Interviewer: The target is a DUF5988 family protein from Nonomuraea: MTVPSFNGSSSAVPPRSRREPVEVALEGGPADVPRTLHVMHDVVSAGKIKIPRNGGYEHFERVSVSVDSADPPIFRWTTRTKVAE

The starting nanobody, numbered sequentially like the target, is: QVQLVESGGGSVQAGGSLRLSCAASGYIRDIGEAGWFRQAPGKEREGVAALSIRLGLAYYADSVKGRFTVSLDNAKNTVYLQMNSLKPEDTALYYCAAGSGGYLYFLHEDAFEYWGQGTQVTVSA

Predicted complex (target, then binder):
């Protein structure tokens, strides 16, 4: 640990980074789906993203777990499903 | 049936930071989205940031990306807006909003059924 301010050295409220969304990169899928998105940490851990679109969902799956890279995790489009009626 | 109470507003100099809180109470079991809107004097209310709780996705207006962060404390039923690098243009009345299941892809008011009374944020040059 090399970041002193991260430990609340000024009596600041404890860090809440685990509650904050993280940026991920999206590959593939329809052209109008954003190439980056912010998601909660448990979504990254689960390795699956569902993006609502046109009465259904576009599904993305994590390609690999980051290895200390500053690069965002990458999720790749796999399939589309429709909302059942 | 759902009440939203904002806090954390105030005055700050440009470049400063504030964190807004929005505590939800009442029948919140069906709340699946929460977000922040703002209205500057003489302007229409606009979406700032929102979180789809069901899907774990966060959305931001282009004007605040990289400066504002929405987050959720499920244990406290509280949504936060961390505002960094504040500019005078961020001066507005900030509203917390919540809804049962709309899609948040475009930060539209129509997706939100419940609204707080607002908390003022003033950023001086």
């Amino acid at each position: 640990m090399t970041v002193p301010s991260f430990n609340g050295s000024s009596s600041a409220v404890p860090p809440r980074s685990r509650r904050e969304p993280v940026e991920v990169a999206l590959e593939g899928g329809p052209a109008d789906v954003p190439r980056t998105l912010h998601v909660m940490h448990d979504v990254v851990s689960a390795g699956k993203i569902k993006i609502p679109r046109n009465g259904g969902y576009e599904h993305f799956e994590r390609v690999s777990v980051s290895v200390d890279s500053a690069d965002p995790p990458i999720f790749r489009w796999t399939t589309r499903t429709k909302v059942a009626e | 049936q759902v009440q939203l109470v904002e806090s954390g507003g105030g005055s700050v100099q440009a470049g400063g930071s504030l964190r807004l809180s929005c505590a939800a109470s009442g029948y919140i079991r069906d709340i699946g989205e929460a977000g922040w809107f703002r209205q500057a004097p003489g302007k229409e209310r606009e979406g700032v940031a929102a979180l789809s709780i069901r899907l774990g996705l966060a959305y931001y207006a282009d004007s605040v990306k990289g400066r504002f962060t929405v987050s959720l404390d499920n244990a406290k039923n509280t949504v936060y807006l961390q505002m960094n690098s504040l500019k005078p243009e961020d001066t507005a009345l900030y509203y917390c909003a919540a809804g049962s299941g709309g899609y948040l892809y475009f930060l539209h008011e129509d997706a939100f059924e419940y609204w707080g009374q607002g908390t003022q944020v003033t950023v001086s040059a």

Designer: Every structure and binding outcome here is computed, and none has experimental support.

Interviewer: In the first trial, after p.Leu104Lys and p.Tyr105Met in CDR3, does the nanobody bind more or less avidly?

Designer: More avidly, the prediction says, so this becomes the reference, the design to beat. Lys104 brushes target Pro52, where leucine had no steady contact. Met105 gives up tyrosine's contacts with target Pro34 and Ile51, while binder Tyr103 gains target Val83. The loop may settle better, but neither mutation can take sole credit.

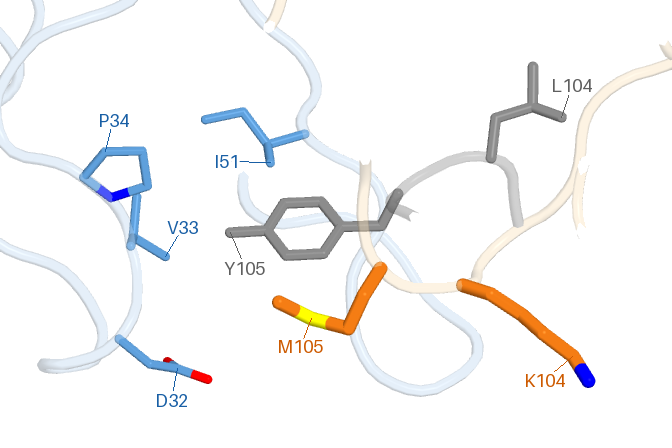
Mutations p.Leu104Lys and p.Tyr105Met, with old side chains gray, new ones orange, and target Asp32, Val33, Pro34 and Ile51 blue. Only one of the repeated predictions is pictured each time, with dashes for its possible hydrogen bonds; the text follows the consensus of the predictions, so the two can differ.

Interviewer: Tell me what p.Ile28Ser, p.Tyr103Phe and p.Phe106Trp do to affinity.

Designer: They lower predicted affinity, so the reference stays. In CDR1, Ser28 loses isoleucine's faint contact with target residues Pro4 to Asn7. Tyr103 lay against target Gly55, Tyr57 and Val83, whereas phenylalanine meets Pro52 instead. Neither residue at 106 makes steady contact. Leaving the Tyr103 patch is a plausible cost.

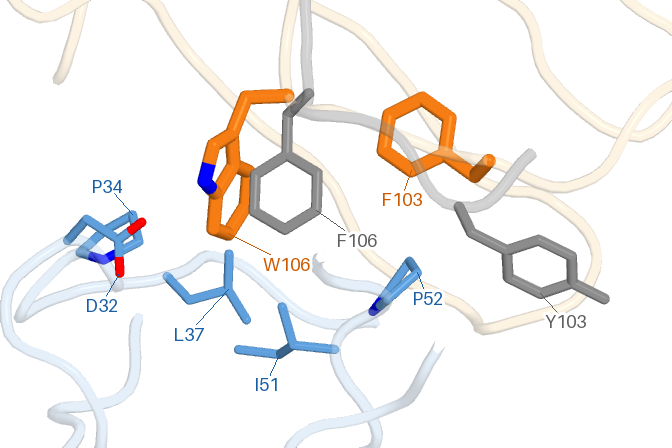
Mutations p.Tyr103Phe and p.Phe106Trp near target Pro34, Leu37 and Pro52, with the old binder laid onto the new pose.

Interviewer: Summarise the binding consequence of p.Arg54Asp in CDR2.

Designer: Reduced binding is predicted, and the reference stands. Arginine hydrogen-bonded to target Tyr57, while the shorter, negative aspartate holds nothing steadily. The pose shifts, and a new contact between binder Leu51 and target Met40 apparently cannot compensate.

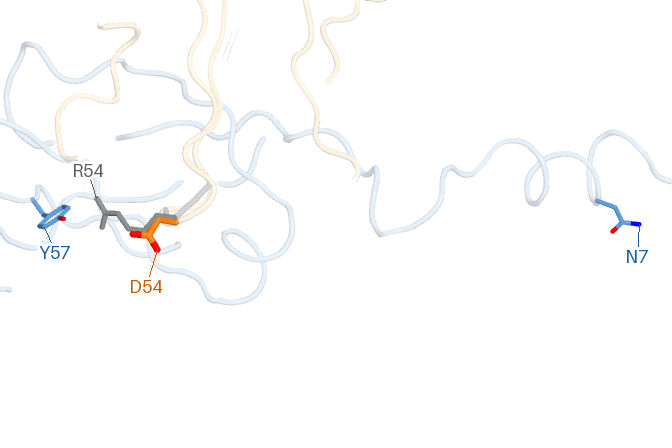
Mutation p.Arg54Asp with target Asn7 and Tyr57.

Interviewer: With p.Arg54Asp, p.Ala58Ile and p.His108Arg together, is binding more or less avid?

Designer: More avid in the model, and all three carry forward. Asp54 again loses the bond to target Tyr57, and position 108 has no steady contact before or after. Ile58 keeps alanine's contacts with target Pro21 and His38, including the backbone hydrogen bond to His38, and also reaches Met40. That larger hydrophobic side chain is the likeliest help, though it isn't isolated.

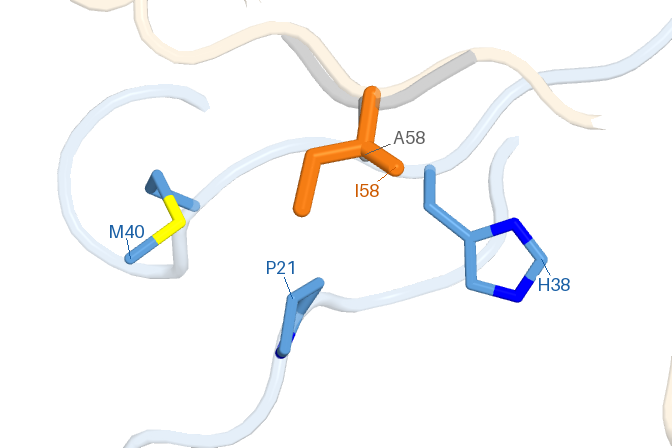
Mutation p.Ala58Ile with target Pro21, His38 and Met40.

Interviewer: What do p.Gly56Tyr and p.Met105Tyr do to affinity?

Designer: They lower it sharply in the prediction, so neither is kept. Tyr56 rests against target Met40 but loses glycine's backbone hydrogen bond to it. Met105, which in the reference now touches target Asp32, Val33 and Arg53, becomes a tyrosine without a steady partner. The pose shifts, and binder Leu57 leaves target Leu37.

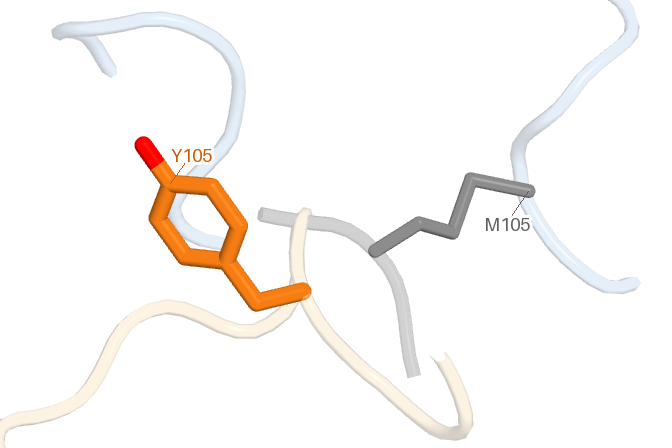
Mutation p.Met105Tyr, with the old binder laid onto the new pose and no target residue close enough to draw.

Interviewer: Summarise the effect of p.Met105Leu.

Designer: Enhanced binding is expected, making this the reference. Leucine keeps the contact with target Asp32 and adds a backbone hydrogen bond to Pro52. Its branched, less flexible side chain may position the main chain for that bond, apparently outweighing thinner contacts elsewhere, including binder Leu57's loss of target Leu37.

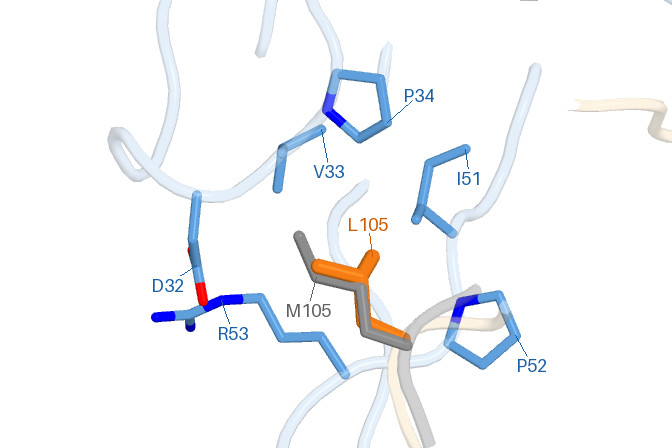
Mutation p.Met105Leu with target Asp32, Val33, Pro52 and Arg53.

Interviewer: After p.Leu57Ser and p.Ile58Gln, does it bind more or less avidly?

Designer: Far less avidly, by prediction, and both are dropped. Leu57 touched target Val39, and Ile58 lay against Pro21 and His38. The variant cannot be placed reliably, so its contacts are unknown. Putting polar side chains at both positions probably removes a hydrophobic anchor.

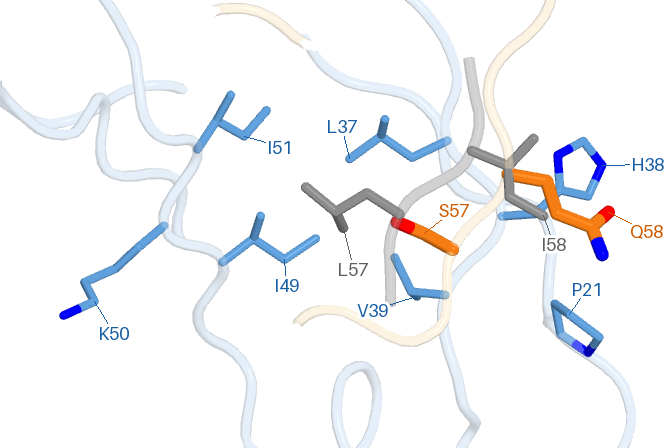
Mutations p.Leu57Ser and p.Ile58Gln with target Pro21, Leu37, His38 and Val39.

Interviewer: Tell me what p.Ser52Gln does to affinity.

Designer: It raises computed affinity and joins the reference. Serine had no steady partner, but the longer glutamine reaches target Pro52. Binder Leu57 also gains target Ile51, and binder Phe106 gains target Pro34, suggesting that CDR2 and CDR3 both sit more snugly.

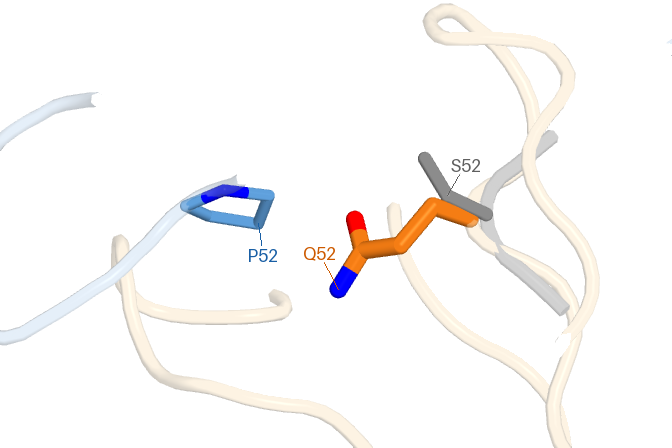
Mutation p.Ser52Gln with target Pro52.

Interviewer: What is the binding consequence of p.Leu55Val with p.Tyr59Phe?

Designer: Greatly reduced binding in the model, so the reference holds. Val55 adds target Lys50 to leucine's Pro52 contact, but Phe59 only grazes target Pro34, where tyrosine lay against both Pro34 and Leu37. Binder Gln52, Leu57 and Lys65 lose their respective contacts with target Pro52, Val39 and Thr36, and binder Arg19 nears the like-charged target Arg18. These conservative swaps seem to unsettle a broad area.

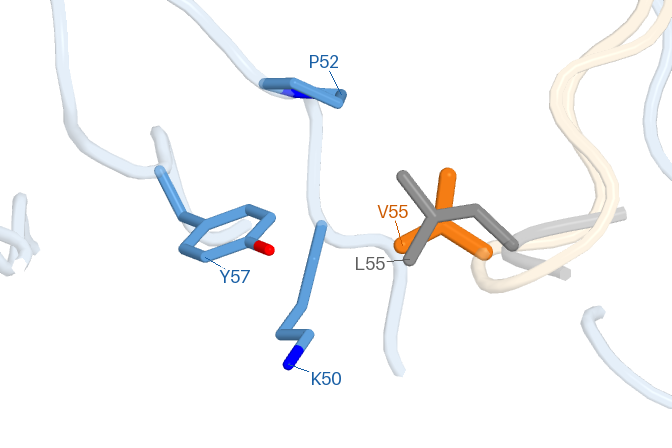
Mutation p.Leu55Val with target Lys50, Pro52 and Tyr57.

Interviewer: Do p.Ser100Leu and p.Leu107Thr make binding more or less avid?

Designer: More avid, the calculation suggests, and both enter the reference. Position 100 has no steady contact either way, while Thr107 meets target Pro34, which leucine did not. The pose shifts: binder Leu4 and Ile31 gain target Phe6, and binder Leu55 gains target Lys50, while some contacts with target Leu37, Val39 and Arg53 go. The benefit may lie in that overall rearrangement.

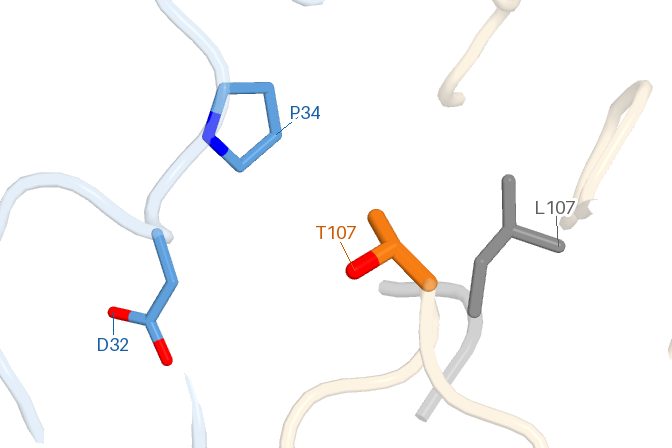
Mutation p.Leu107Thr near target Asp32 and Pro34, with the old binder laid onto the new pose.

Interviewer: What happens to affinity with p.Leu51Phe, p.Gly102Ala and p.Leu105Thr?

Designer: Predicted affinity falls, and none is kept. Phe51 gains target Met40, and Ala102, like glycine, just skims target Pro52. Thr105 loses leucine's contact with target Asp32 and its backbone bond to Pro52, retaining only glancing contacts. As the pose shifts, binder Phe106 and Thr107 leave target Leu37 and Pro34. A loosened CDR3 could explain the decline.

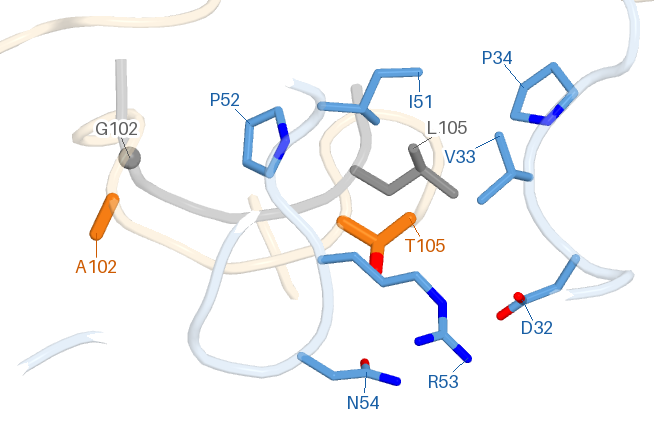
Mutations p.Leu105Thr and p.Gly102Ala with target Asp32, Pro52, Arg53 and Asn54.

Interviewer: Summarise the effect of p.Tyr103Leu.

Designer: Essentially unaltered binding is predicted, so the reference keeps tyrosine. Leucine still lies against target Gly55, Tyr57 and Val83 and retains backbone hydrogen bonds to Asn54 and Gly55, losing the one to Arg53. An aromatic ring seems unnecessary provided that patch stays covered.

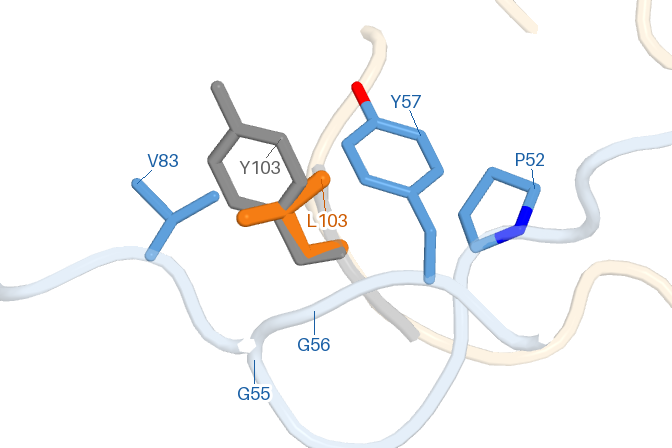
Mutation p.Tyr103Leu with target Gly55, Tyr57 and Val83.

Interviewer: After p.Gly56Tyr alone, is binding more or less avid?

Designer: Apparently neither; modelled binding is about the same, and glycine stays. Tyrosine again trades the backbone bond with target Met40 for packing against it. The pose shifts, and binder Leu4, Ile31 and Leu72 release target Phe6. This points toward Tyr105 in the earlier pair's decline, although the reference has since changed.

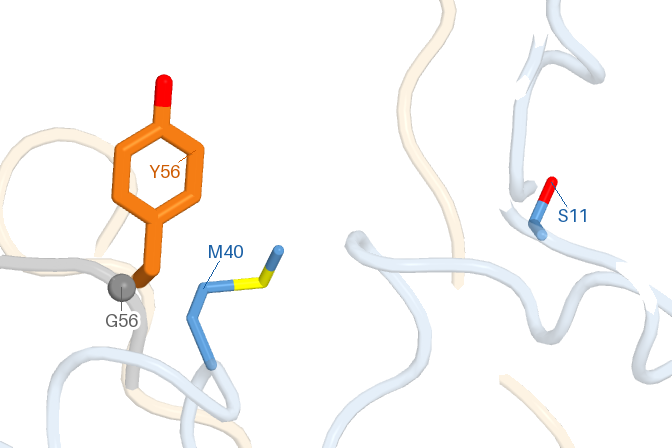
Mutation p.Gly56Tyr with target Ser11 and Met40.

Interviewer: Tell me what p.Leu51Phe and p.Leu105Tyr do to affinity.

Designer: They lower it in the model, leaving the reference in place. Phe51 again reaches target Met40. Tyr105 touches target Pro34 and Ile51 and hydrogen-bonds to the Asp32 backbone, but loses leucine's backbone bond to Pro52. The pose shifts, and binder Phe106 cedes target Leu37 to binder Leu57. Both variants containing Phe51 also replace Leu105, so either position could be responsible.

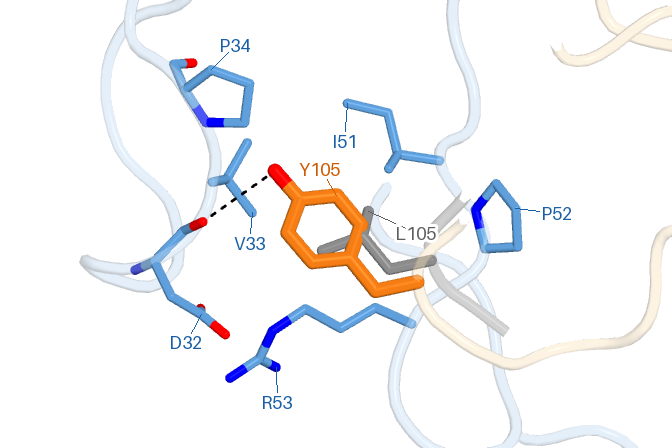
Mutation p.Leu105Tyr with target Asp32, Pro34, Ile51 and Pro52.

Interviewer: Summarise the binding consequence of p.Gly56Ile.

Designer: Little change is expected, and it is not adopted. Like tyrosine, isoleucine nestles against target Met40 in place of the backbone bond. The shifted pose sheds the same contacts with target Phe6, while binder Lys65 forms a salt bridge with target Glu23. Gains and losses may roughly cancel.

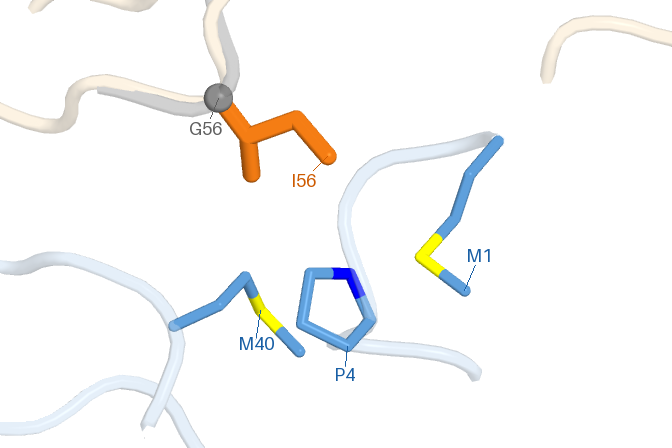
Mutation p.Gly56Ile near target Met1, Pro4 and Met40, with the old binder laid onto the new pose.

Interviewer: After p.Ile53Lys, does it bind more or less avidly?

Designer: Neither, as far as the prediction shows, so the reference stays. Neither side chain contacts the target steadily, which may explain the tolerance for charge. The pose shifts, again shedding contacts with target Phe6, while binder Tyr59 gains target Leu37 and binder Lys65 pairs with target Glu23.

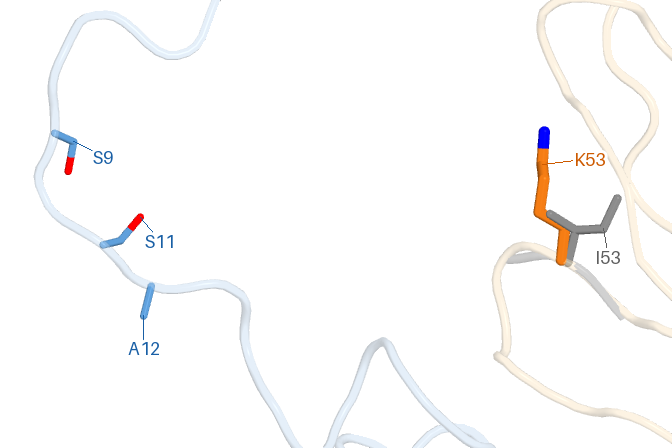
Mutation p.Ile53Lys with target Ser9, Ser11 and Ala12.

Interviewer: Which design is best overall?

Designer: The reference formed by p.Ser100Leu and p.Leu107Thr, which also carries Gln52, Asp54, Ile58, Lys104, Leu105 and Arg108. Its interface is confidently modelled, and its predicted binding is far better than at the start.

Its sequence is: QVQLVESGGGSVQAGGSLRLSCAASGYIRDIGEAGWFRQAPGKEREGVAALQIDLGLIYYADSVKGRFTVSLDNAKNTVYLQMNSLKPEDTALYYCAAGLGGYKLFTREDAFEYWGQGTQVTVSA

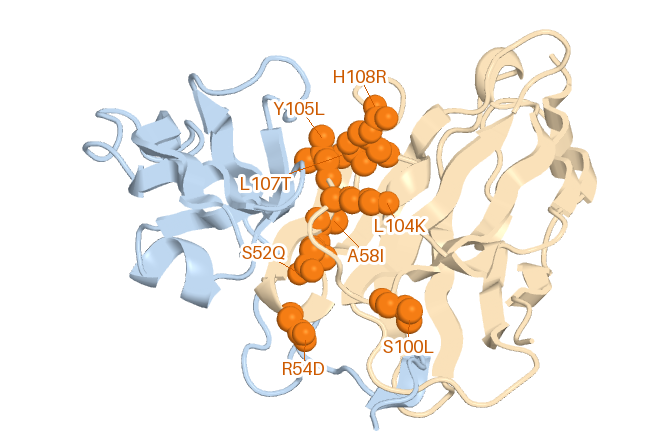
The whole final complex, with the target pale blue, the binder pale orange and side chains that differ from the start as orange spheres.

Interviewer: What does this target want from a binder?

Designer: The predictions favor backbone hydrogen bonds flanked by hydrophobic contacts. In CDR2, that means nonpolar Leu57 and Ile58 against target Ile51, Pro21 and His38, with Leu55 by target Pro52 and Tyr59 by target Pro34. Glutamine's reach is preferred to serine at binder position 52.

In CDR3, they favor leucine at 105, its backbone bonded to target Pro52, and tyrosine or leucine at 103, covering target Gly55, Tyr57 and Val83. Binder Phe106 and Thr107 add contacts with target Leu37 and Pro34. Binder positions 53 and 56 tolerate the changes tried, and several contacts with target Phe6 appear dispensable.

The predictions disfavor making binder positions 57 and 58 polar together, pairing Val55 with Phe59, and introducing Asp54 alone. Variants that put tyrosine or threonine at 105 also fare worse, though always alongside other mutations.